# Tuning a minibinder against a helix-turn-helix protein

The target was a helix-turn-helix DNA binding domain protein from unclassified Caudoviricetes.

Target sequence, possibly a single domain of the protein: MGTENDRIWPVITQNIEQALKNQGLNRNALADKSRIPKSTLYRNIEQPEKFTGRELGQIAEALGLPLEALITAAA

Starting binder sequence: MTPAEVIASARAGARYLISLIRDYIRRLLNEDDEDGRRDLIRKIDNLLDILAQMPRNGLRNLRRAIAAEAAQ

The two are predicted to dock like this:
Amino acid sequence: MGTENDRIWPVITQNIEQALKNQGLNRNALADKSRIPKSTLYRNIEQPEKFTGRELGQIAEALGLPLEALITAAA
Amino acid sequence: MTPAEVIASARAGARYLISLIRDYIRRLLNEDDEDGRRDLIRKIDNLLDILAQMPRNGLRNLRRAIAAEAAQ
């Protein structure tokens, strides 16, 4: 179990993956909807600290989620 | 979500993010390793960048919630 703040990064990945599963979307579809290059999305989804705040906002918008839903631990 | 719930959610998210930034700053002040300090600075900057997006995102969500309520 990591520290409280270190959990935000894997939490972001988990929330994106869960939203993709819930909506029947794959990463290519997310890249298209969010207008993030496919290679950037694939690389950064595993290391979400590399996303800019703007990119995370675009991902949230594409998933129909508030931005805080990506960063908040639901599980 | 109702407009009130959207506002509450955005405020809670912002407060949580600020608490994380404060904790990272505390860690940075106690970090002596050069690479560790650089990594912490990078993470703080990333969290600040996310926080900077929240007002625009929050207003968009609020407008959406108001429109949904008006359509009922």

Every structure and binding effect here was predicted by a model, and none was measured in an experiment.

## Along the binder's first and second helices

We began with arginine in place of Leu17, on the binder's first helix. This variant was predicted to bind far less strongly than the starting design. The leucine had rested against the target's Ile71, whereas the arginine found no lasting partner and the binder settled into a different pose. A charged side chain presumably made a poor match for that hydrophobic spot, and Leu17 stayed.

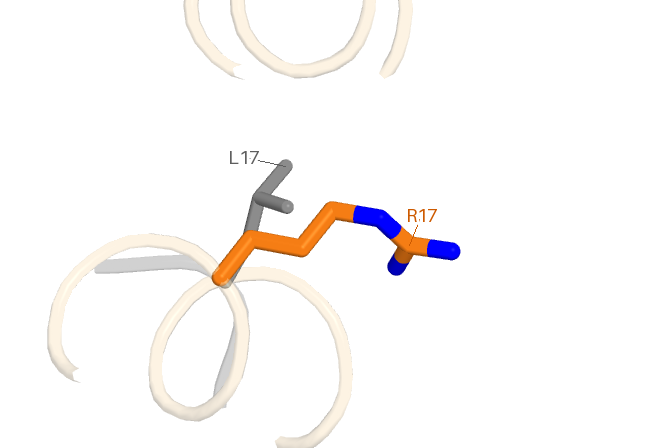
Arginine in place of binder Leu17, with the old binder laid onto the new pose and no target residue near enough to draw; close-ups show old side chains in gray, new ones in orange and target residues in blue. In every panel, a dashed line is a polar contact in that particular model; the discussion ignores those that don't recur across predictions.

Next came alanine in place of Arg27, on the first helix, together with histidine in place of Asp49, on the second. In the model, this variant engaged the target far less strongly than the starting design did. Arg27 had formed a salt bridge with the target's Asp6, and Asp49 a hydrogen bond to the backbone of its Gly53. With both replaced, the binder could not be placed reliably. Either edit might have been responsible, and neither was kept.

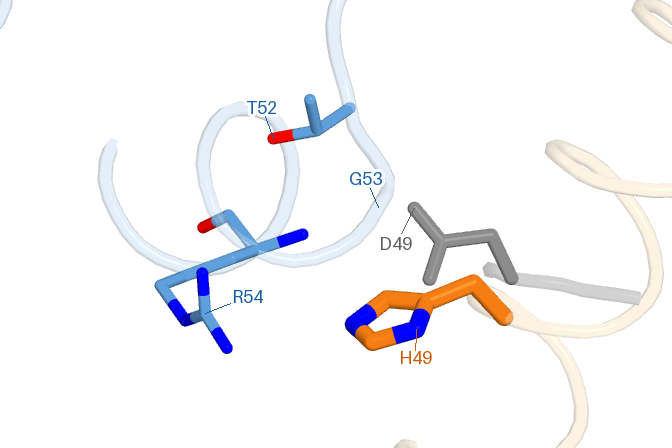
Histidine in place of binder Asp49, with the target's Thr52, Gly53 and Arg54.

With arginine in place of Lys43, on the second helix, the predicted interaction was preserved. The lysine had lain against the target's Trp9. Arginine did the same and also formed a salt bridge with the target's Glu49. That extra pairing brought no clear benefit, perhaps because exposed charges are already well satisfied by water, so the lysine remained.

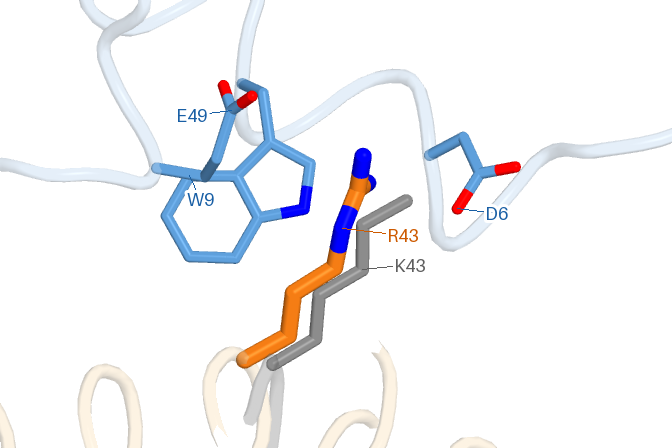
Arginine in place of binder Lys43, with the target's Asp6, Trp9 and Glu49.

Further along that helix, we tried aspartate in place of Ile50. The variant's predicted affinity sank far below that of the starting design. Isoleucine had nestled against the target's Leu56 and Leu67, and with aspartate there was no trustworthy pose. The likely reason was the cost of pulling a carboxylate out of water and putting it against leucines. The edit was dropped.

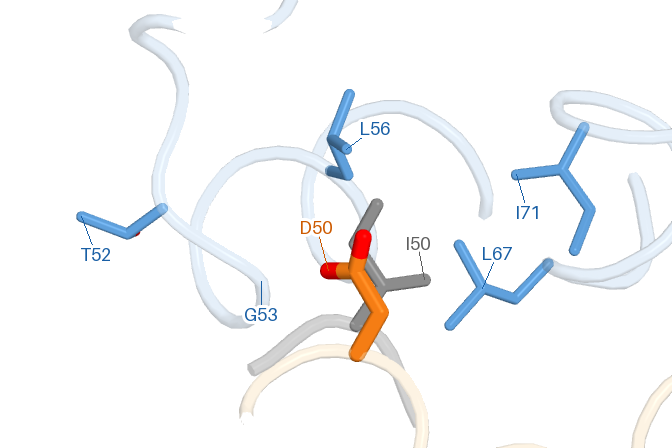
Aspartate in place of binder Ile50, laid onto the earlier design's pose, with the target's Thr52, Gly53, Leu56, Leu67 and Ile71.

## Near the target's Asn5 and Gly53

The next variant had glycine in place of Asp23, on the first helix, and alanine in place of Gln53, on the second. Together, these edits seemed to help predicted binding. Asp23 had touched and hydrogen-bonded to the target's Asn5, which glycine only grazed. Gln53 had lain against the target's Gly53 and Arg54, and alanine kept just the Gly53 contact.

Elsewhere, the binder's Leu20 gained a backbone hydrogen bond with the target's Asn5, and its Lys43 a salt bridge with the target's Asp6. Smaller side chains may have let the helices seat more comfortably, although neither edit could be credited alone. Both were carried forward, making this the best design so far.

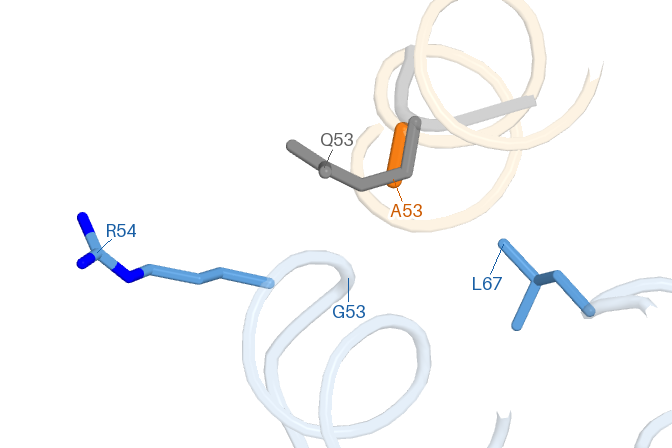
Alanine in place of binder Gln53, with the target's Gly53, Arg54 and Leu67.

We then tried phenylalanine in place of Tyr16 with tryptophan in place of Tyr24, both on the first helix. This variant appeared, in the prediction, to bind less strongly than the best design so far. Phe16 lay on the target's Ile71 and Thr72, as tyrosine had. Trp24 touched the target's Asn5 and Asp6 but lost the hydrogen bonds that Tyr24 had made to those residues and to Trp9. The target's Trp9 also traded contact with the binder's Lys43 for contact with Ile50. These shifts suggested that the larger ring fitted poorly, but the edits were not separated, and both were set aside.

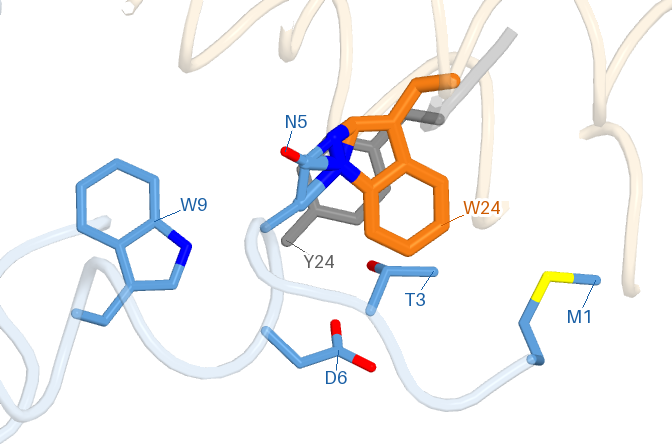
Tryptophan in place of binder Tyr24, with the target's Met1, Thr3, Asn5, Asp6 and Trp9.

Glutamate in place of Arg27 reversed a charge on the first helix. The modelled variant engaged the target about as strongly as the best design so far did. Arginine had been hydrogen-bonded to the target's Thr3 and salt-bridged to its Asp6. Glutamate instead touched the target's Gly2 and hydrogen-bonded to that residue's backbone and to Asn5. The binder's Met54 gained contact with the target's Leu67, while Lys43 slipped off Trp9. This end of the target apparently offered alternative polar partners, but with no gain, Arg27 stayed.

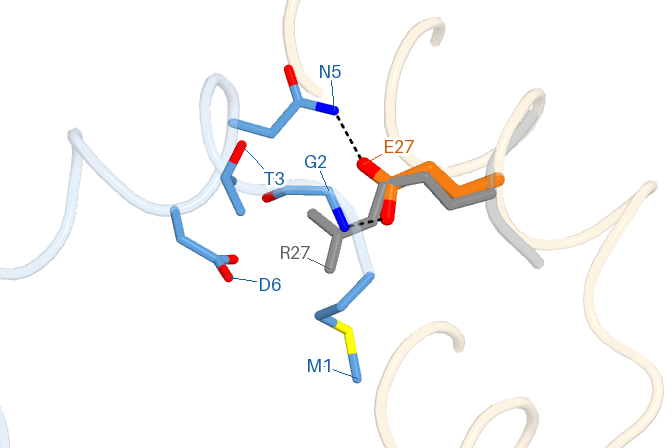
Glutamate in place of binder Arg27, with the target's Met1, Gly2, Thr3, Asn5 and Asp6.

## The second helix against the target's Leu56, Glu61 and Leu67

With lysine in place of Arg60, the computed interaction held steady. Both side chains leaned on the target's Glu61 and formed a salt bridge with it, so either positive group seemed to serve. Arginine was retained.

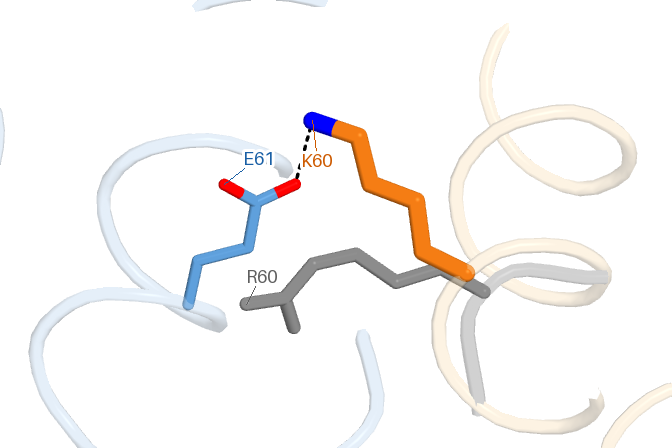
Lysine in place of binder Arg60, with the target's Glu61.

Then came valine in place of Met54. The variant's predicted affinity rose above that of the best design so far. Methionine had only brushed the target's Leu67 and Glu68, and valine did likewise, so the contacts did not explain the gain. A compact side chain with less freedom to lose on binding was one possibility. Val54 was carried forward in the new best design so far.

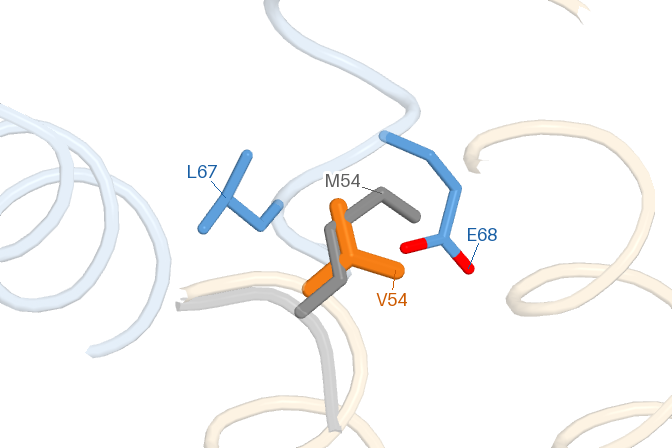
Valine in place of binder Met54, with the target's Leu67 and Glu68.

Serine in place of Asp49 seemed to do nothing to predicted binding. Its hydroxyl took over the aspartate's hydrogen bond to the backbone of the target's Gly53, and the binder's Val54 came to rest on the target's Leu67. The site apparently needed no negative charge when a small polar group could make the same bond. Asp49 remained.

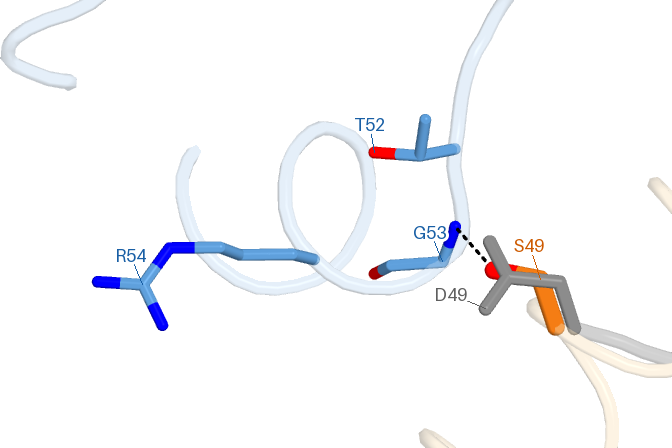
Serine in place of binder Asp49, with the target's Thr52, Gly53 and Arg54.

Next door, we tried valine in place of Ile50. This variant was predicted to bind less strongly than the best design so far. Both residues touched the target's Leu56, but valine was a carbon shorter and probably filled the space less completely. Taken with the aspartate result, this suggested that the position depended on size as well as hydrophobicity. Isoleucine stayed.

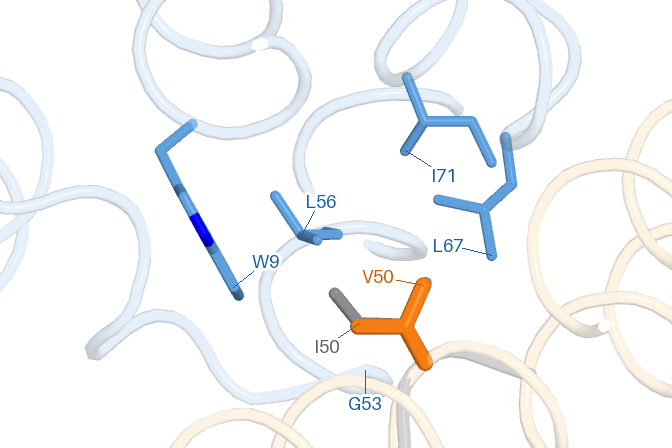
Valine in place of binder Ile50, with the target's Trp9, Gly53, Leu56, Leu67 and Ile71.

Lysine in place of Arg60 came up again, now in the design carrying Val54. In the model, it engaged the target about as strongly as the best design so far did. Here the arginine had hardly reached the target's Glu61, whereas lysine formed a salt bridge with it. Since making that bridge changed so little, it probably contributed little, and the edit was not kept.

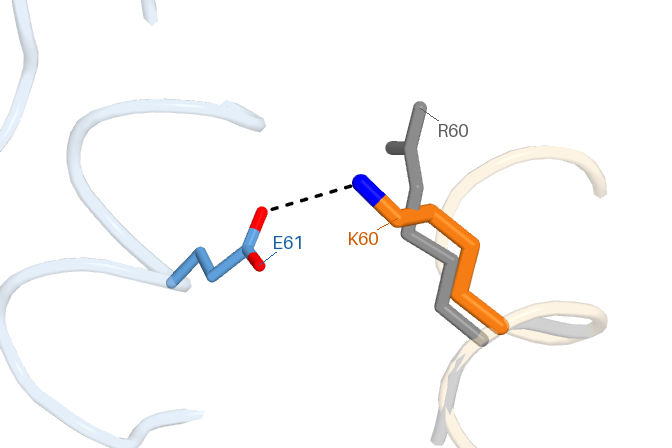
Lysine in place of binder Arg60 in the design carrying Val54, with the target's Glu61.

## Around the target's Trp9

Back on the first helix, with phenylalanine in place of Tyr24, the predicted interaction was strengthened. Tyrosine had hydrogen-bonded to the target's Asp6, Trp9 and the backbone of Asn5. Phenylalanine gave up those bonds and laid its ring against the same residues. The binder's Leu20 lost its backbone hydrogen bond with Asn5, but its Asn46 gained hydrogen bonds to the target's Trp9 and Phe51 backbone, and its Arg42 formed a salt bridge with the target's Glu49.

Removing the hydroxyl may have spared the cost of burying a polar group and freed Trp9 to pair with Asn46. Phe24 was carried forward, and this became the best design so far.

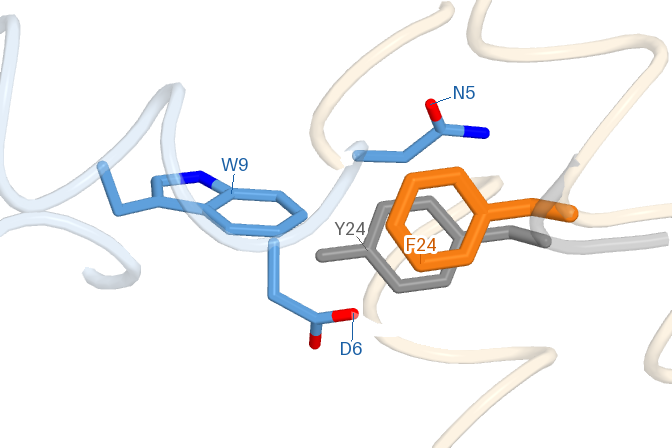
Phenylalanine in place of binder Tyr24, with the target's Asn5, Asp6 and Trp9.

The following variant combined arginine in place of Phe24 with phenylalanine in place of Val54. Its predicted affinity fell below that of the best design so far. Arg24 exchanged the ring's packing for a salt bridge with the target's Asp6, while Phe54 pressed on the target's Leu67, Glu68 and Ile71, reaching further than valine had. The binder's Arg27 and Arg42 lost their salt bridges, and Ile50 replaced Lys43 against the target's Trp9. Losing the ring at 24 or crowding at 54 could each have been the cause, and neither edit was kept.

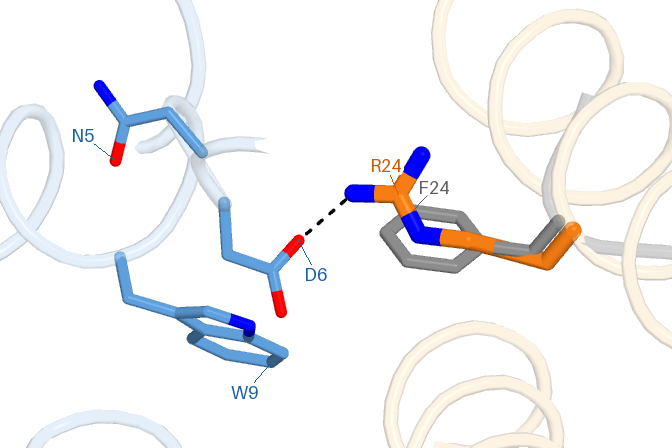
Arginine in place of binder Phe24, with the target's Asn5, Asp6 and Trp9.

Leucine in place of Phe24, on its own, seemed to hurt predicted binding. Leucine still touched the target's Asn5 but no longer lay against Asp6 or Trp9. The same salt bridges disappeared as in the previous variant, and the binder's Ile50 again replaced Lys43 against Trp9. Hydrophobicity alone was apparently not enough, and the reach and flat face of phenylalanine probably mattered. Phe24 stayed.

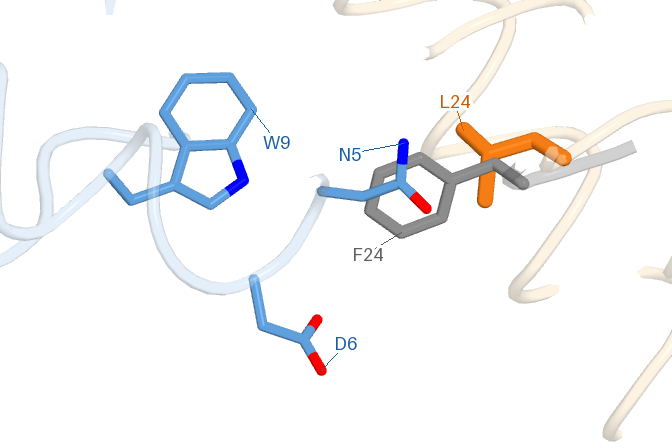
Leucine in place of binder Phe24, with the target's Asn5, Asp6 and Trp9.

Beside it, we tried lysine in place of Gly23. This variant was expected to bind about as strongly as the best design so far. Lysine lay against the target's Asn5, which glycine had scarcely met, without a clear benefit. The position evidently had room for a long side chain, so small size there did not look essential. Glycine remained.

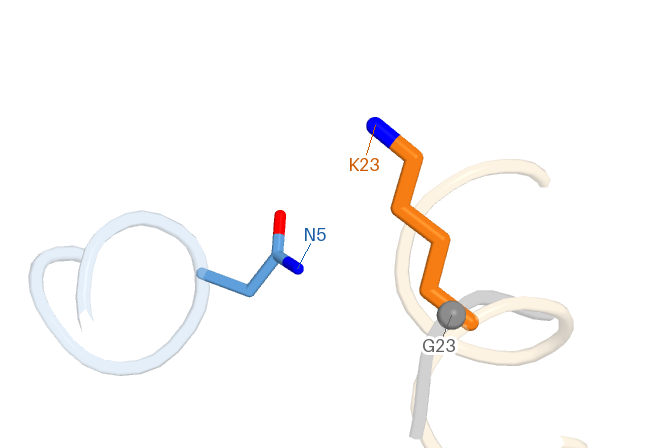
Lysine in place of binder Gly23, with the target's Asn5.

Glutamate in place of Arg42 reversed a charge on the second helix. The modelled variant engaged the target about as strongly as the best design so far did. The arginine's salt bridge with the target's Glu49 vanished, and glutamate found no stable contact. That bridge therefore seemed dispensable, and was unlikely to explain the earlier gain from Phe24. Arg42 was retained.

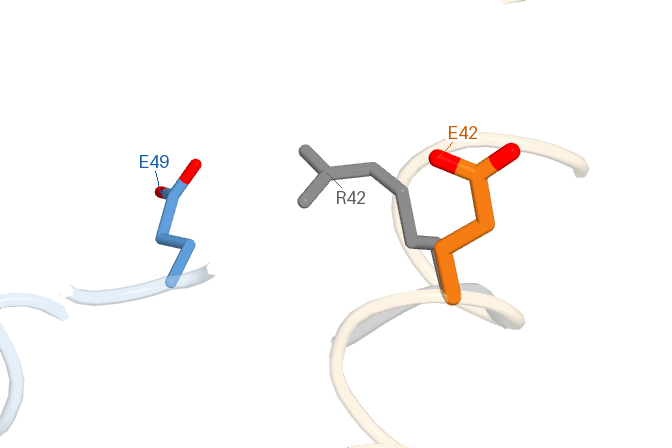
Glutamate in place of binder Arg42, with the target's Glu49.

With phenylalanine in place of Leu47, on the same helix, the predicted interaction was greatly weakened. Both residues sat against the target's Ile8 and Trp9, but with the ring present, the binder's Phe24 and Lys43 lost contact with Trp9, and Arg42 lost its salt bridge. New contacts did not compensate: the binder's Ile50 met the target's Trp9, Val54 met Leu67, and Arg64 paired with Glu61. The bulkier ring probably disturbed a closely fitted cluster, and Leu47 stayed.

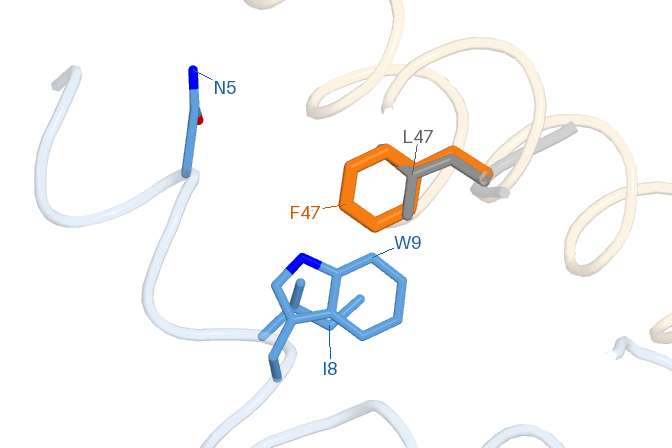
Phenylalanine in place of binder Leu47, with the target's Asn5, Ile8 and Trp9.

## What this target wants from a binder

The best design overall carried glycine in place of Asp23, phenylalanine in place of Tyr24, alanine in place of Gln53 and valine in place of Met54. It was predicted to bind far more strongly than the starting design, with a confidently modelled interface.

Final binder sequence: MTPAEVIASARAGARYLISLIRGFIRRLLNEDDEDGRRDLIRKIDNLLDILAAVPRNGLRNLRRAIAAEAAQ

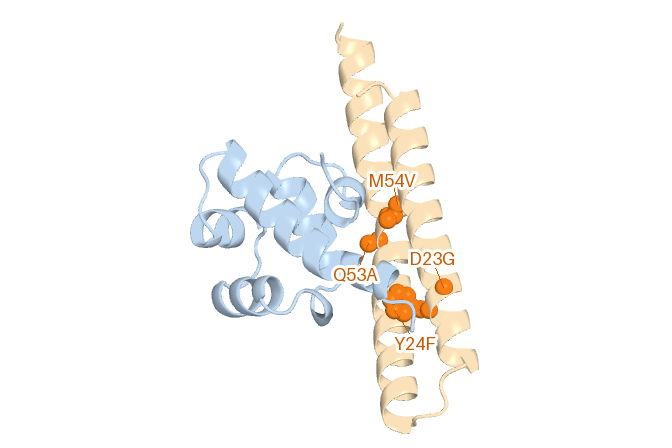
The whole final complex, with the target in pale blue, the binder in pale orange and the side chains that differ from the start as orange spheres.

The predictions favored closely fitted hydrophobic side chains at the heart of the interface. That meant Phe24 against the target's Asn5, Asp6 and Trp9, Leu47 against its Ile8 and Trp9, Ile50 against its Leu56, and Leu17 against its Ile71. They also preferred valine to methionine at binder position 54, and favored Ala53 and Gly23 as a pair, though lysine served equally well at 23. Tyr16, Leu20, Asn46 and Asn57 contributed further binder contacts but were never tested alone.

The polar positions were more forgiving. The predictions accepted aspartate or serine at binder position 49, lysine or arginine at 43 and 60, and either charge at 27 and 42, so adding salt bridges offered little. What they argued against was a charge at 17 or 50, a shorter side chain at 50, leucine instead of the ring at 24, and an aromatic ring at 47, where it appeared to disrupt the packing around the target's Trp9.